The surface our antibody covered lay on a PAS domain S-box-containing protein from Rhodothermus. It spanned helices, strands and loops, with a tryptophan among charged side chains in one region and a leucine and two histidines in another.

The target was: MRPLSALCSEPVSLVVDREGVIRSVSPGHMGWLRAGRHRLLGHPWWELIHPNDRQQVVQRVRSMQRGQEKPEGWRVRVRSGSGTWRWIQMTAKRQPGGFIRLSLNQMNVAG

Our starting antibody Fv was: VH: EVQLVQSGAEVKKPGSSVKVSCKASGYSLQFSIMHWVRQAPGQGLEWIGYIIAVLDYTKYAQKFQGRVTLTSDKSTSTAYMELSSLRSEDTAVYYCARAGGYPSGLAVWGQGTTVTVSS VL: DIQMTQSPSSLSASVGDRVTITCRASEHISSFLSWYQQKPGKVPKLLIYNAKYLVEGVPSRFSGSGSGTDFTLTISSLQPEDVATYYCQHSYSTPATFGQGTRLEIK

The two are predicted to dock like this:
């Protein structure tokens, strides 16, 4: 039996502007993403997303930014700092000024 | 390999328009932020604007607002800059450039397109 | 609009010299500042991103520092191939303006 704390990871949170550029990254643990804050800031957020997942996830975030859909989690592949693709659960939440907060939660296969 | 290849040099009369193309290879134009920058002879770099195709979004420097139009065609992987009402002061090399694998910076540049505006 | 002012406009230095070029933003831009090198007849080349991080392949004699409004580019030991014009550019907001450039020559 694995402890529940081992099944939970603090999500990585990104704040992105109207142009999709990452303006802040959560100060929390980023071990599973393996990317330093400096390599994320200034990038369009969709560059983290697997090319085959980009169109769908970008359109979903745009719909939420316009208020057209309620937020739901998406399973998407995200490139880690080591270059490997990892499935994550992404959610999006509107922020003041046209900004969006994206939460990237590591997916675990709990036994 | 990522490359940006621009259309050839142009000589234009004042009052006319020019449309410069920028063909992208080795990556998706749809998910890129494509910037346009110019440089007059002997002068510095001047930001014109950008287009974000996936968002159907453009932004222009105030100086060019109303005279510049940025578009893209994802079927041909080509971005375009059209500048109208040309004046001699618009004589410059025009570059397309993209933010690449390095945040906050224009990592990949086209070779430049010389536009000469003369009467 | 945020104005980027570089200093000096031009300078002449000897091979081996330490060279410092500064860039001042008219407003706070955090660390969203890039440095470019443009050799005569060539397209600009990105050297530094996010104020202080070297692009892969850029010689380690180049370094960047600063945040907020005041930024510097330093070449620790000038080489003949460093003859170029250097530009800073912010990406904090639009328009993403460039500094006016600093022309560097060898004495």
């Amino acid at each position: 039996m694995r402890p529940l704390s081992a099944l939970c990871s603090e999500p990585v949170s990104l704040v992105v502007d109207r142009e999709g550029v990452i303006r802040s990254v959560s100060p929390g643990h980023m071990g599973w993403l393996r990317a330093g804050r400096h390599r994320l800031l200034g990038h369009p957020w969709w560059e983290l997303i697997h090319p085959n997942d980009r169109q769908q996830v970008v359109q979903r975030v745009r719909s939420m930014q316009r208020g057209q859909e309620k937020p739901e989690g998406w399973r998407v592949r995200v490139r880690s700092g080591s270059g490997t693709w990892r499935w994550i659960q992404m959610t999006a939440k509107r922020q003041p000024g046209g900004f969006i907060r994206l939460s990237l939660n590591q997916m675990n296969v709990a036994g | 390999e990522v490359q940006l290849v621009q259309s050839g040099a142009e000589v234009k009369k004042p009052g006319s328009s020019v449309k410069v193309s920028c063909k992208a290879s080795g990556y998706s134009l749809q998910f890129s932020i494509m910037h346009w920058v110019r440089q007059a002879p002997g002068q510095g770099l001047e930001w014109i604007g950008y287009i974000i195709a996936v968002l159907d979004y453009t932004k222009y420097a105030q100086k060019f607002q109303g005279r510049v139009t940025l578009t893209s065609d994802k079927s041909t992987s080509t971005a375009y800059m059209e500048l109208s009402s040309l004046r001699s002061e618009d004589t410059a090399v025009y570059y397309c450039a993209r933010a690449g694998g390095y945040p906050s910076g224009l990592a990949v540049w086209g070779q430049g397109t010389t536009v000469t505006v003369s009467s | 609009d945020i104005q980027m002012t570089q200093s000096p406009s031009s300078l002449s230095a000897s091979v081996g010299d330490r060279v410092t070029i500064t860039c001042r933003a008219s407003e706070h831009i955090s660390s969203f500042l890039s440095w470019y090198q443009q050799k005569p007849g060539k397209v600009p080349k990105l050297l530094i991103y996010n104020a202080k991080y070297l692009v892969e392949g850029v010689p380690s004699r180049f370094s960047g520092s600063g945040s907020g409004t005041d930024f510097t580019l330093t070449i620790s030991s000038l080489q003949p191939e460093d003859v170029a014009t250097y530009y800073c550019q912010h990406s904090y907001s639009t328009p993403a303006t460039f500094g006016q450039g600093t022309r560097l020559e060898i004495k």

Every structure and outcome here was a prediction, with no binding experiment behind it. Numbering ran sequentially along each chain, rather than by an antibody scheme. Each candidate was built from, and compared with, the best design so far, called the reference.

With asparagine in place of light-chain Tyr53, predicted binding was far worse. The tyrosine had rested against the target's His38, and the candidate gave no reliable pose. A small amide probably could not replace that broad ring.

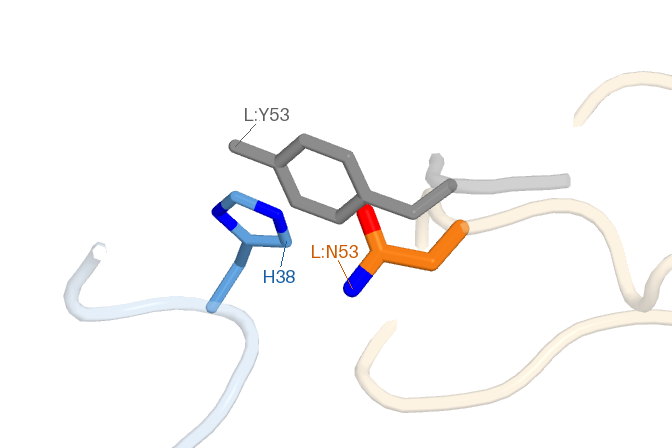
Asparagine (orange) in place of light-chain Tyr53 (gray), beside the target's His38 (blue). In every panel, a dashed line is a polar contact in that particular model; only those that persist from model to model count as bonds in the text.

When we introduced phenylalanine in place of heavy-chain Ile52, we saw far looser modelled binding. This CDR-H2 isoleucine had fitted against the target's Glu19 and Trp46. No convincing complex emerged, perhaps because the ring was too bulky.

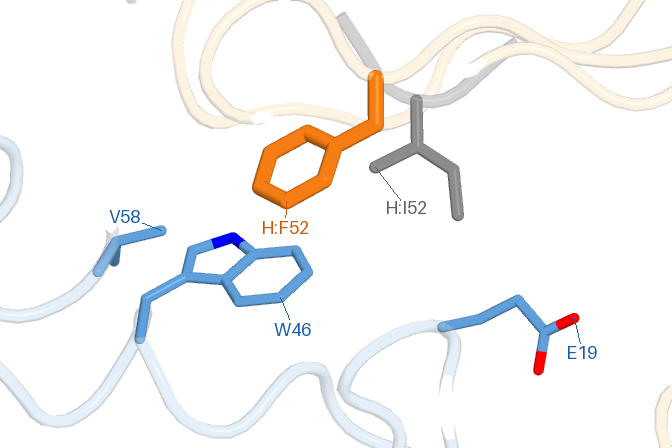
Phenylalanine in place of heavy-chain Ile52, with target Glu19, Trp46 and Val58.

Adding glutamate in place of heavy-chain Tyr102 and proline in place of light-chain Phe32 was expected to make binding much weaker. The tyrosine had only grazed the target's His43, while the phenylalanine had covered its Arg23 and Leu41. The new pose was uncertain, and neither mutation could be blamed alone.

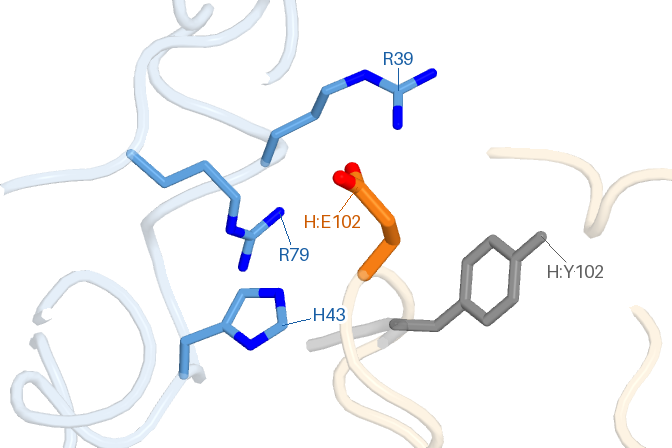
Glutamate in place of heavy-chain Tyr102, overlaid on the reference pose, with target Arg39, His43 and Arg79.

Glutamate in place of heavy-chain Leu55 appeared to impair predicted binding severely. The leucine had lain against the target's Glu19, Trp46 and Arg62, its backbone hydrogen-bonded to that arginine. The new contacts were unresolved, but an acid plausibly sacrificed hydrophobic packing and repelled Glu19.

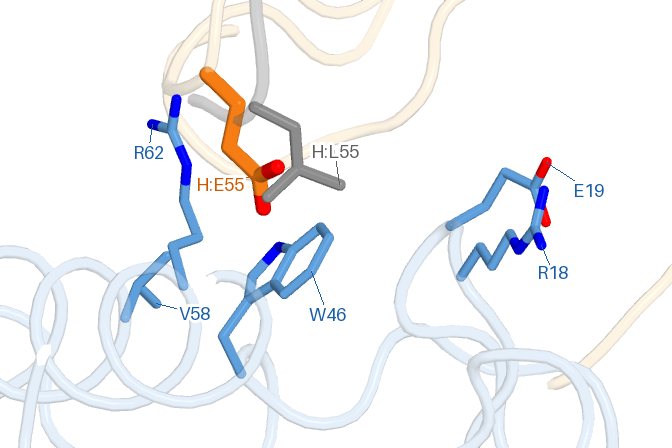
Glutamate in place of heavy-chain Leu55, with target Glu19, Trp46 and Arg62.

The candidate with histidine in place of light-chain Asn50 showed essentially no change in computed affinity. Hydrogen bonds to the backbone of the target's His38 and Leu41 gave way to packing against those residues. It seemed an even trade, and the reference stayed.

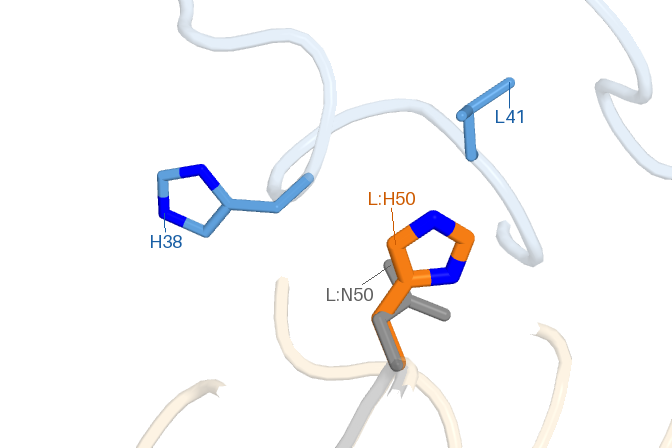
Histidine in place of light-chain Asn50, with target His38 and Leu41.

With aspartate in place of heavy-chain Ser104, modelled binding was far worse. This CDR-H3 serine had just brushed the target's Leu41 and Gly42. The candidate could not be placed confidently, possibly because a charge there lost water without gaining a partner.

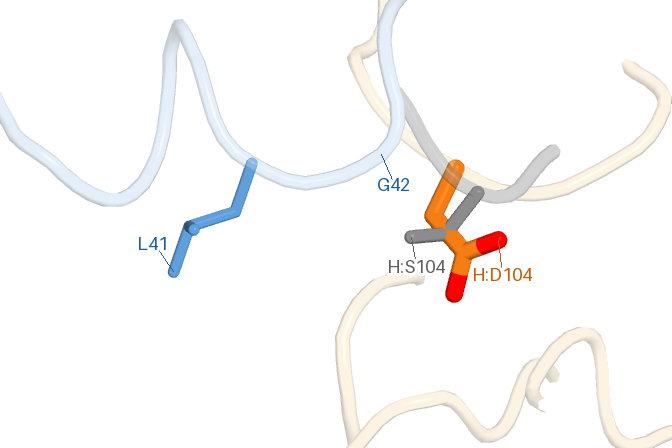
Aspartate in place of heavy-chain Ser104, with target Leu41 and Gly42.

When we introduced tyrosine in place of heavy-chain Ile52 and tryptophan in place of heavy-chain Tyr102, predicted binding became far looser. The original residues had met the target's Glu19 and Trp46 and, faintly, His43. No dependable pose remained. Crowding at position 52 again seemed plausible, though the second mutation clouded that reading.

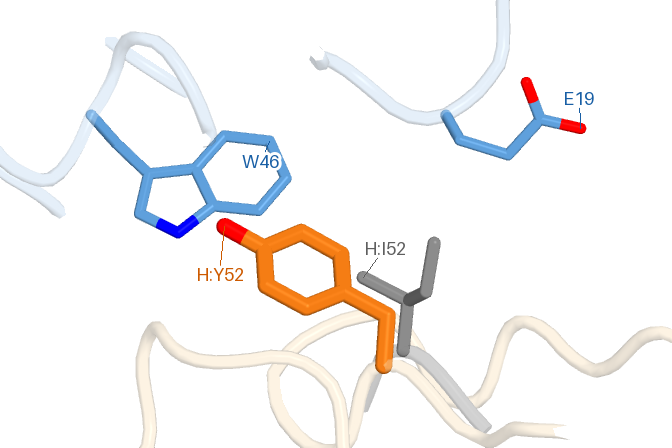
Tyrosine in place of heavy-chain Ile52, overlaid on the reference pose, with target Glu19 and Trp46.

Putting lysine in place of heavy-chain Ser104 was expected to weaken binding. Serine's light touch on the target's Leu41 and Gly42 gave way to an uncertain arrangement. Both charges had now fared poorly, lysine less so, suggesting a preference for something neutral.

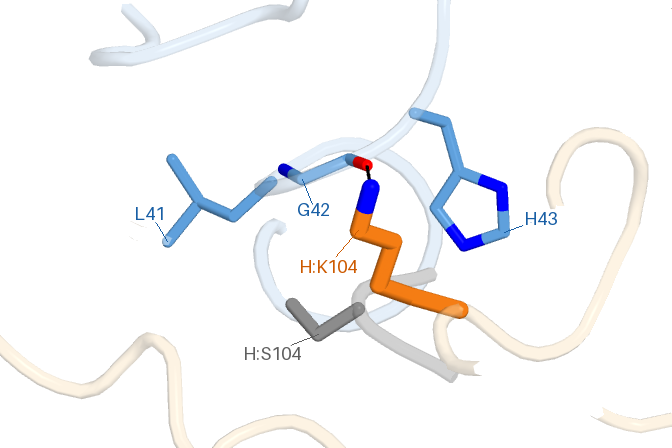
Lysine in place of heavy-chain Ser104, with target Leu41, Gly42 and His43.

Leucine in place of heavy-chain Gly101, with isoleucine in place of light-chain Tyr53, appeared to impair computed binding. The glycine's backbone had hydrogen-bonded to the target's His43, and the tyrosine had leaned on its His38. The new pose was unreliable; lost loop flexibility or the lost ring could have been responsible.

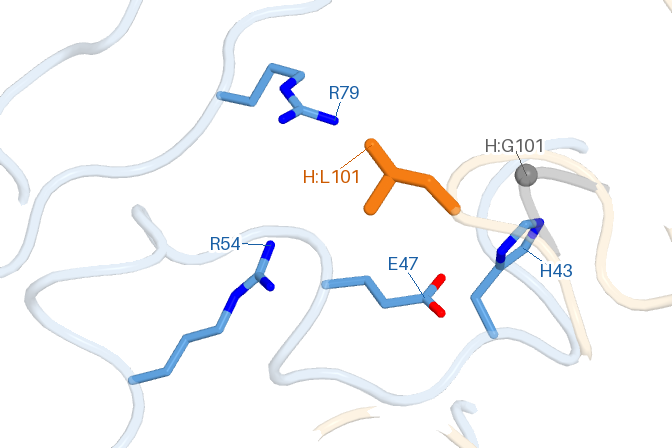
Leucine in place of heavy-chain Gly101, with target His43, Glu47 and Arg54.

The candidate with aspartate in place of heavy-chain Leu55 and valine in place of heavy-chain Ala99 showed a loss in predicted affinity. Its contacts could not be trusted. The alanine had scarcely reached the target's Glu47, so suspicion fell, without proof, on another acid replacing leucine beside the target's Glu19 and Trp46.

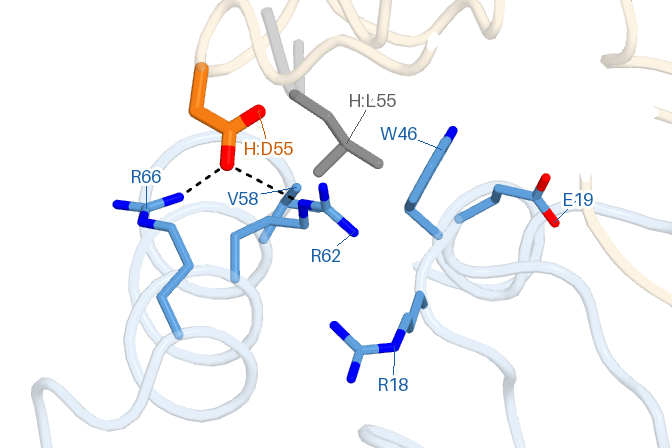
Aspartate in place of heavy-chain Leu55, with target Glu19, Trp46 and Arg62.

With phenylalanine in place of heavy-chain Tyr57, modelled binding was about the same. Either ring lay against the target's Glu19, so the hydroxyl apparently contributed little. The starting design remained the reference.

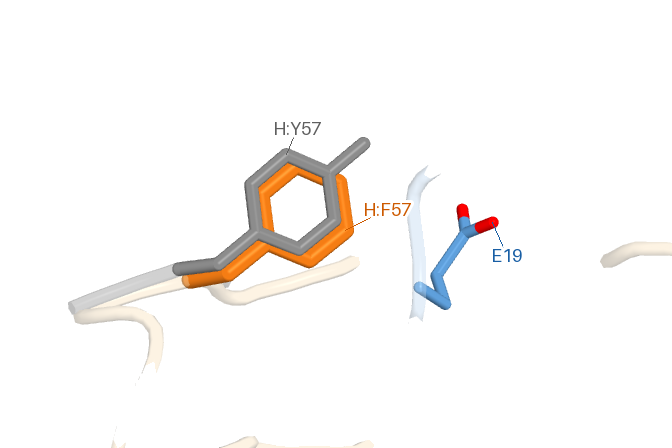
Phenylalanine in place of heavy-chain Tyr57, with target Glu19.

When we introduced valine in place of heavy-chain Phe31 and tyrosine in place of light-chain Phe32, we saw much looser predicted binding. The heavy-chain ring had nestled among the target's Trp46, Arg54 and Gln55, and the light-chain ring against its Arg23 and Leu41. No credible pose survived. Valine may have left a gap, although the added hydroxyl could also have hurt.

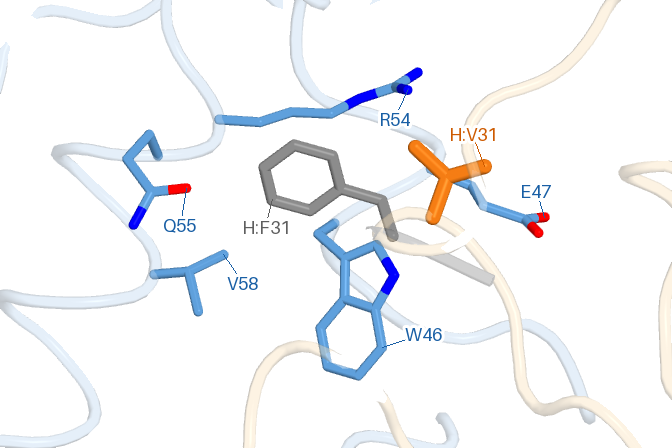
Valine in place of heavy-chain Phe31, overlaid on the reference pose, with target Trp46, Arg54 and Gln55.

Adding leucine in place of light-chain Asn50 was expected to make binding tighter. Like histidine, leucine exchanged hydrogen bonds for packing against the target's His38 and Leu41. The partners alone did not explain the difference, but a fully nonpolar side chain may have suited them better. This became the reference.

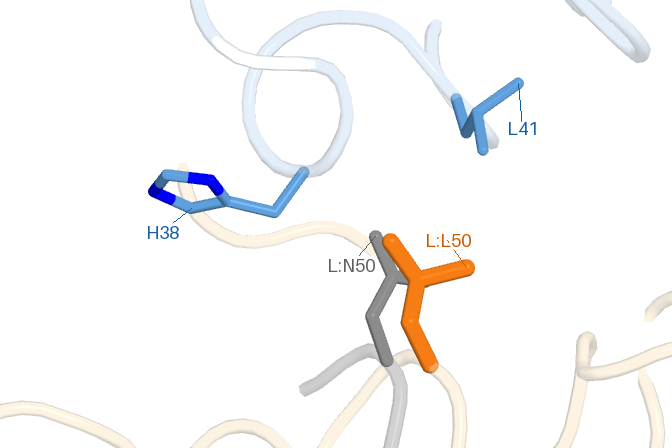
Leucine in place of light-chain Asn50, with target His38 and Leu41.

Alanine in place of heavy-chain Val54 appeared to impair modelled binding greatly. The valine had pressed against the target's Trp46 and Val58, with a backbone hydrogen bond to its Gln59. The new pose was doubtful, and alanine was probably too short to cover that hydrophobic patch.

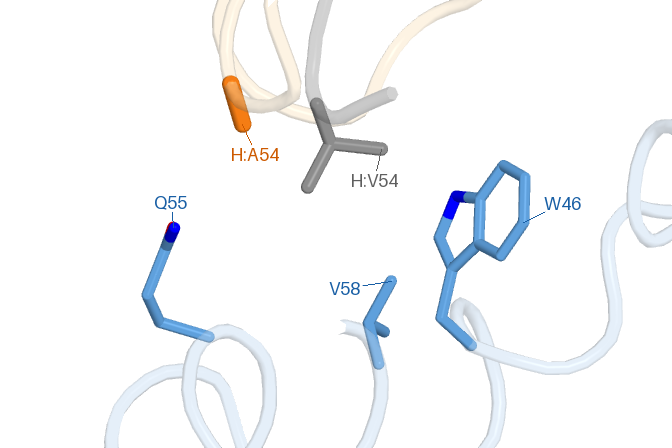
Alanine in place of heavy-chain Val54, with target Trp46, Gln55 and Val58.

The candidate with arginine in place of light-chain Phe32 showed a large loss in computed affinity. The ring had spanned the target's Arg23, Leu41 and Gly42. The new contacts were unclear, but a positive charge beside that arginine was likely repelled.

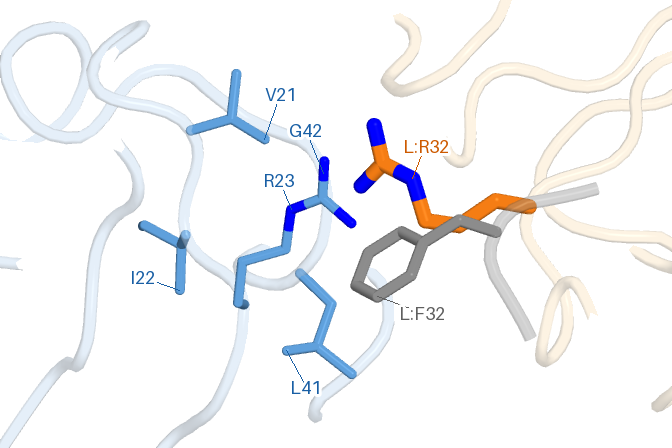
Arginine in place of light-chain Phe32, with target Arg23, Leu41 and Gly42.

With tyrosine in place of both heavy-chain Phe31 and heavy-chain Ser104, predicted binding was far worse. In the reference, the phenylalanine still met the target's Trp46, Arg54 and Gln55, while the serine sat against its Gly42 and His43. No reliable complex emerged, and either enlargement might have crowded the interface.

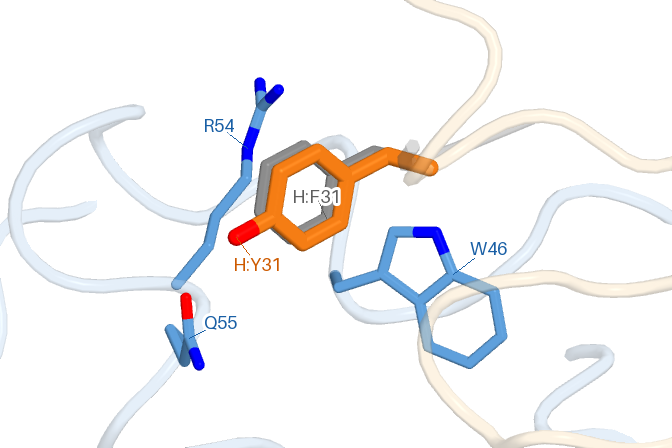
Tyrosine in place of heavy-chain Phe31, with target Trp46, Arg54 and Gln55.

When we introduced leucine in place of heavy-chain Ala99, we saw tighter modelled binding. The alanine had made no consistent contact, and the leucine only skimmed the target's Val21 and Gly42. That hardly explained the gain; perhaps it steadied CDR-H3. This candidate, retaining light-chain Leu50, became the reference.

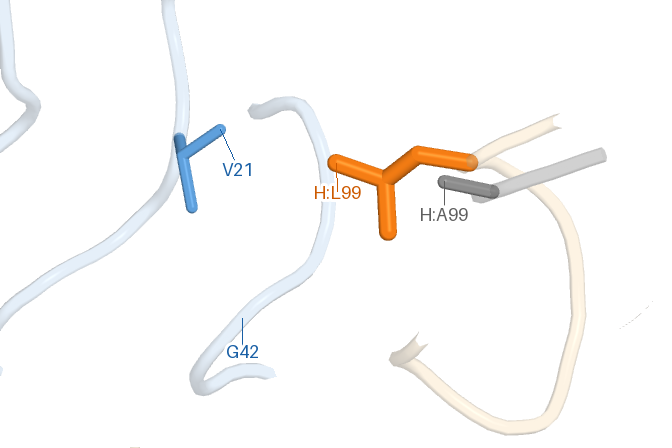
Leucine in place of heavy-chain Ala99, with target Val21 and Gly42.

Adding arginine in place of heavy-chain Tyr57 and glycine in place of heavy-chain Tyr102 was expected to tighten binding. Where Tyr57 no longer held a steady contact, arginine formed a salt bridge with the target's Glu19. Glycine traded packing against the target's His38, Arg39 and His43 for a backbone hydrogen bond to His43, which heavy-chain Gly101 lost. Heavy-chain Asp56 also gained a salt bridge with the target's Arg62. Charge pairing plausibly helped, but neither mutation was tested alone. Both were kept.

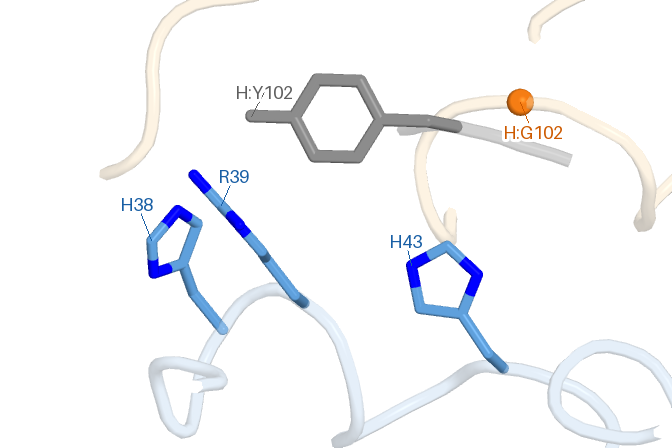
Glycine in place of heavy-chain Tyr102, with target His38, Arg39 and His43.

That candidate was the best overall, predicted to bind far better than the start. It carried light-chain Leu50 and heavy-chain Arg57, Leu99 and Gly102.

Its sequence was: VH: EVQLVQSGAEVKKPGSSVKVSCKASGYSLQFSIMHWVRQAPGQGLEWIGYIIAVLDRTKYAQKFQGRVTLTSDKSTSTAYMELSSLRSEDTAVYYCARLGGGPSGLAVWGQGTTVTVSS VL: DIQMTQSPSSLSASVGDRVTITCRASEHISSFLSWYQQKPGKVPKLLIYLAKYLVEGVPSRFSGSGSGTDFTLTISSLQPEDVATYYCQHSYSTPATFGQGTRLEIK

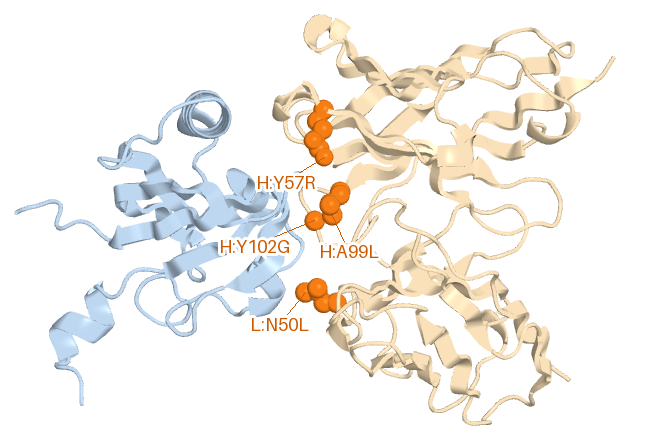
The final complex, with the target pale blue, the binder pale orange and the mutated side chains as orange spheres.

In the end, the predictions favored hydrophobic cover around the target's Trp46: phenylalanine at heavy-chain 31 and branched aliphatic side chains at heavy-chain 52, 54 and 55. Across the target's Arg23, His38 and Leu41, they favored rings at light-chain 32 and 53 and leucine at light-chain 50. In the heavy chain they also preferred leucine at 99, small, neutral serine at 104, and arginine at 57, facing the target's Glu19, together with glycine at 102. They argued against rings at heavy-chain 52, shortening heavy-chain 54, acids at heavy-chain 55, either charge at heavy-chain 104, and arginine at light-chain 32.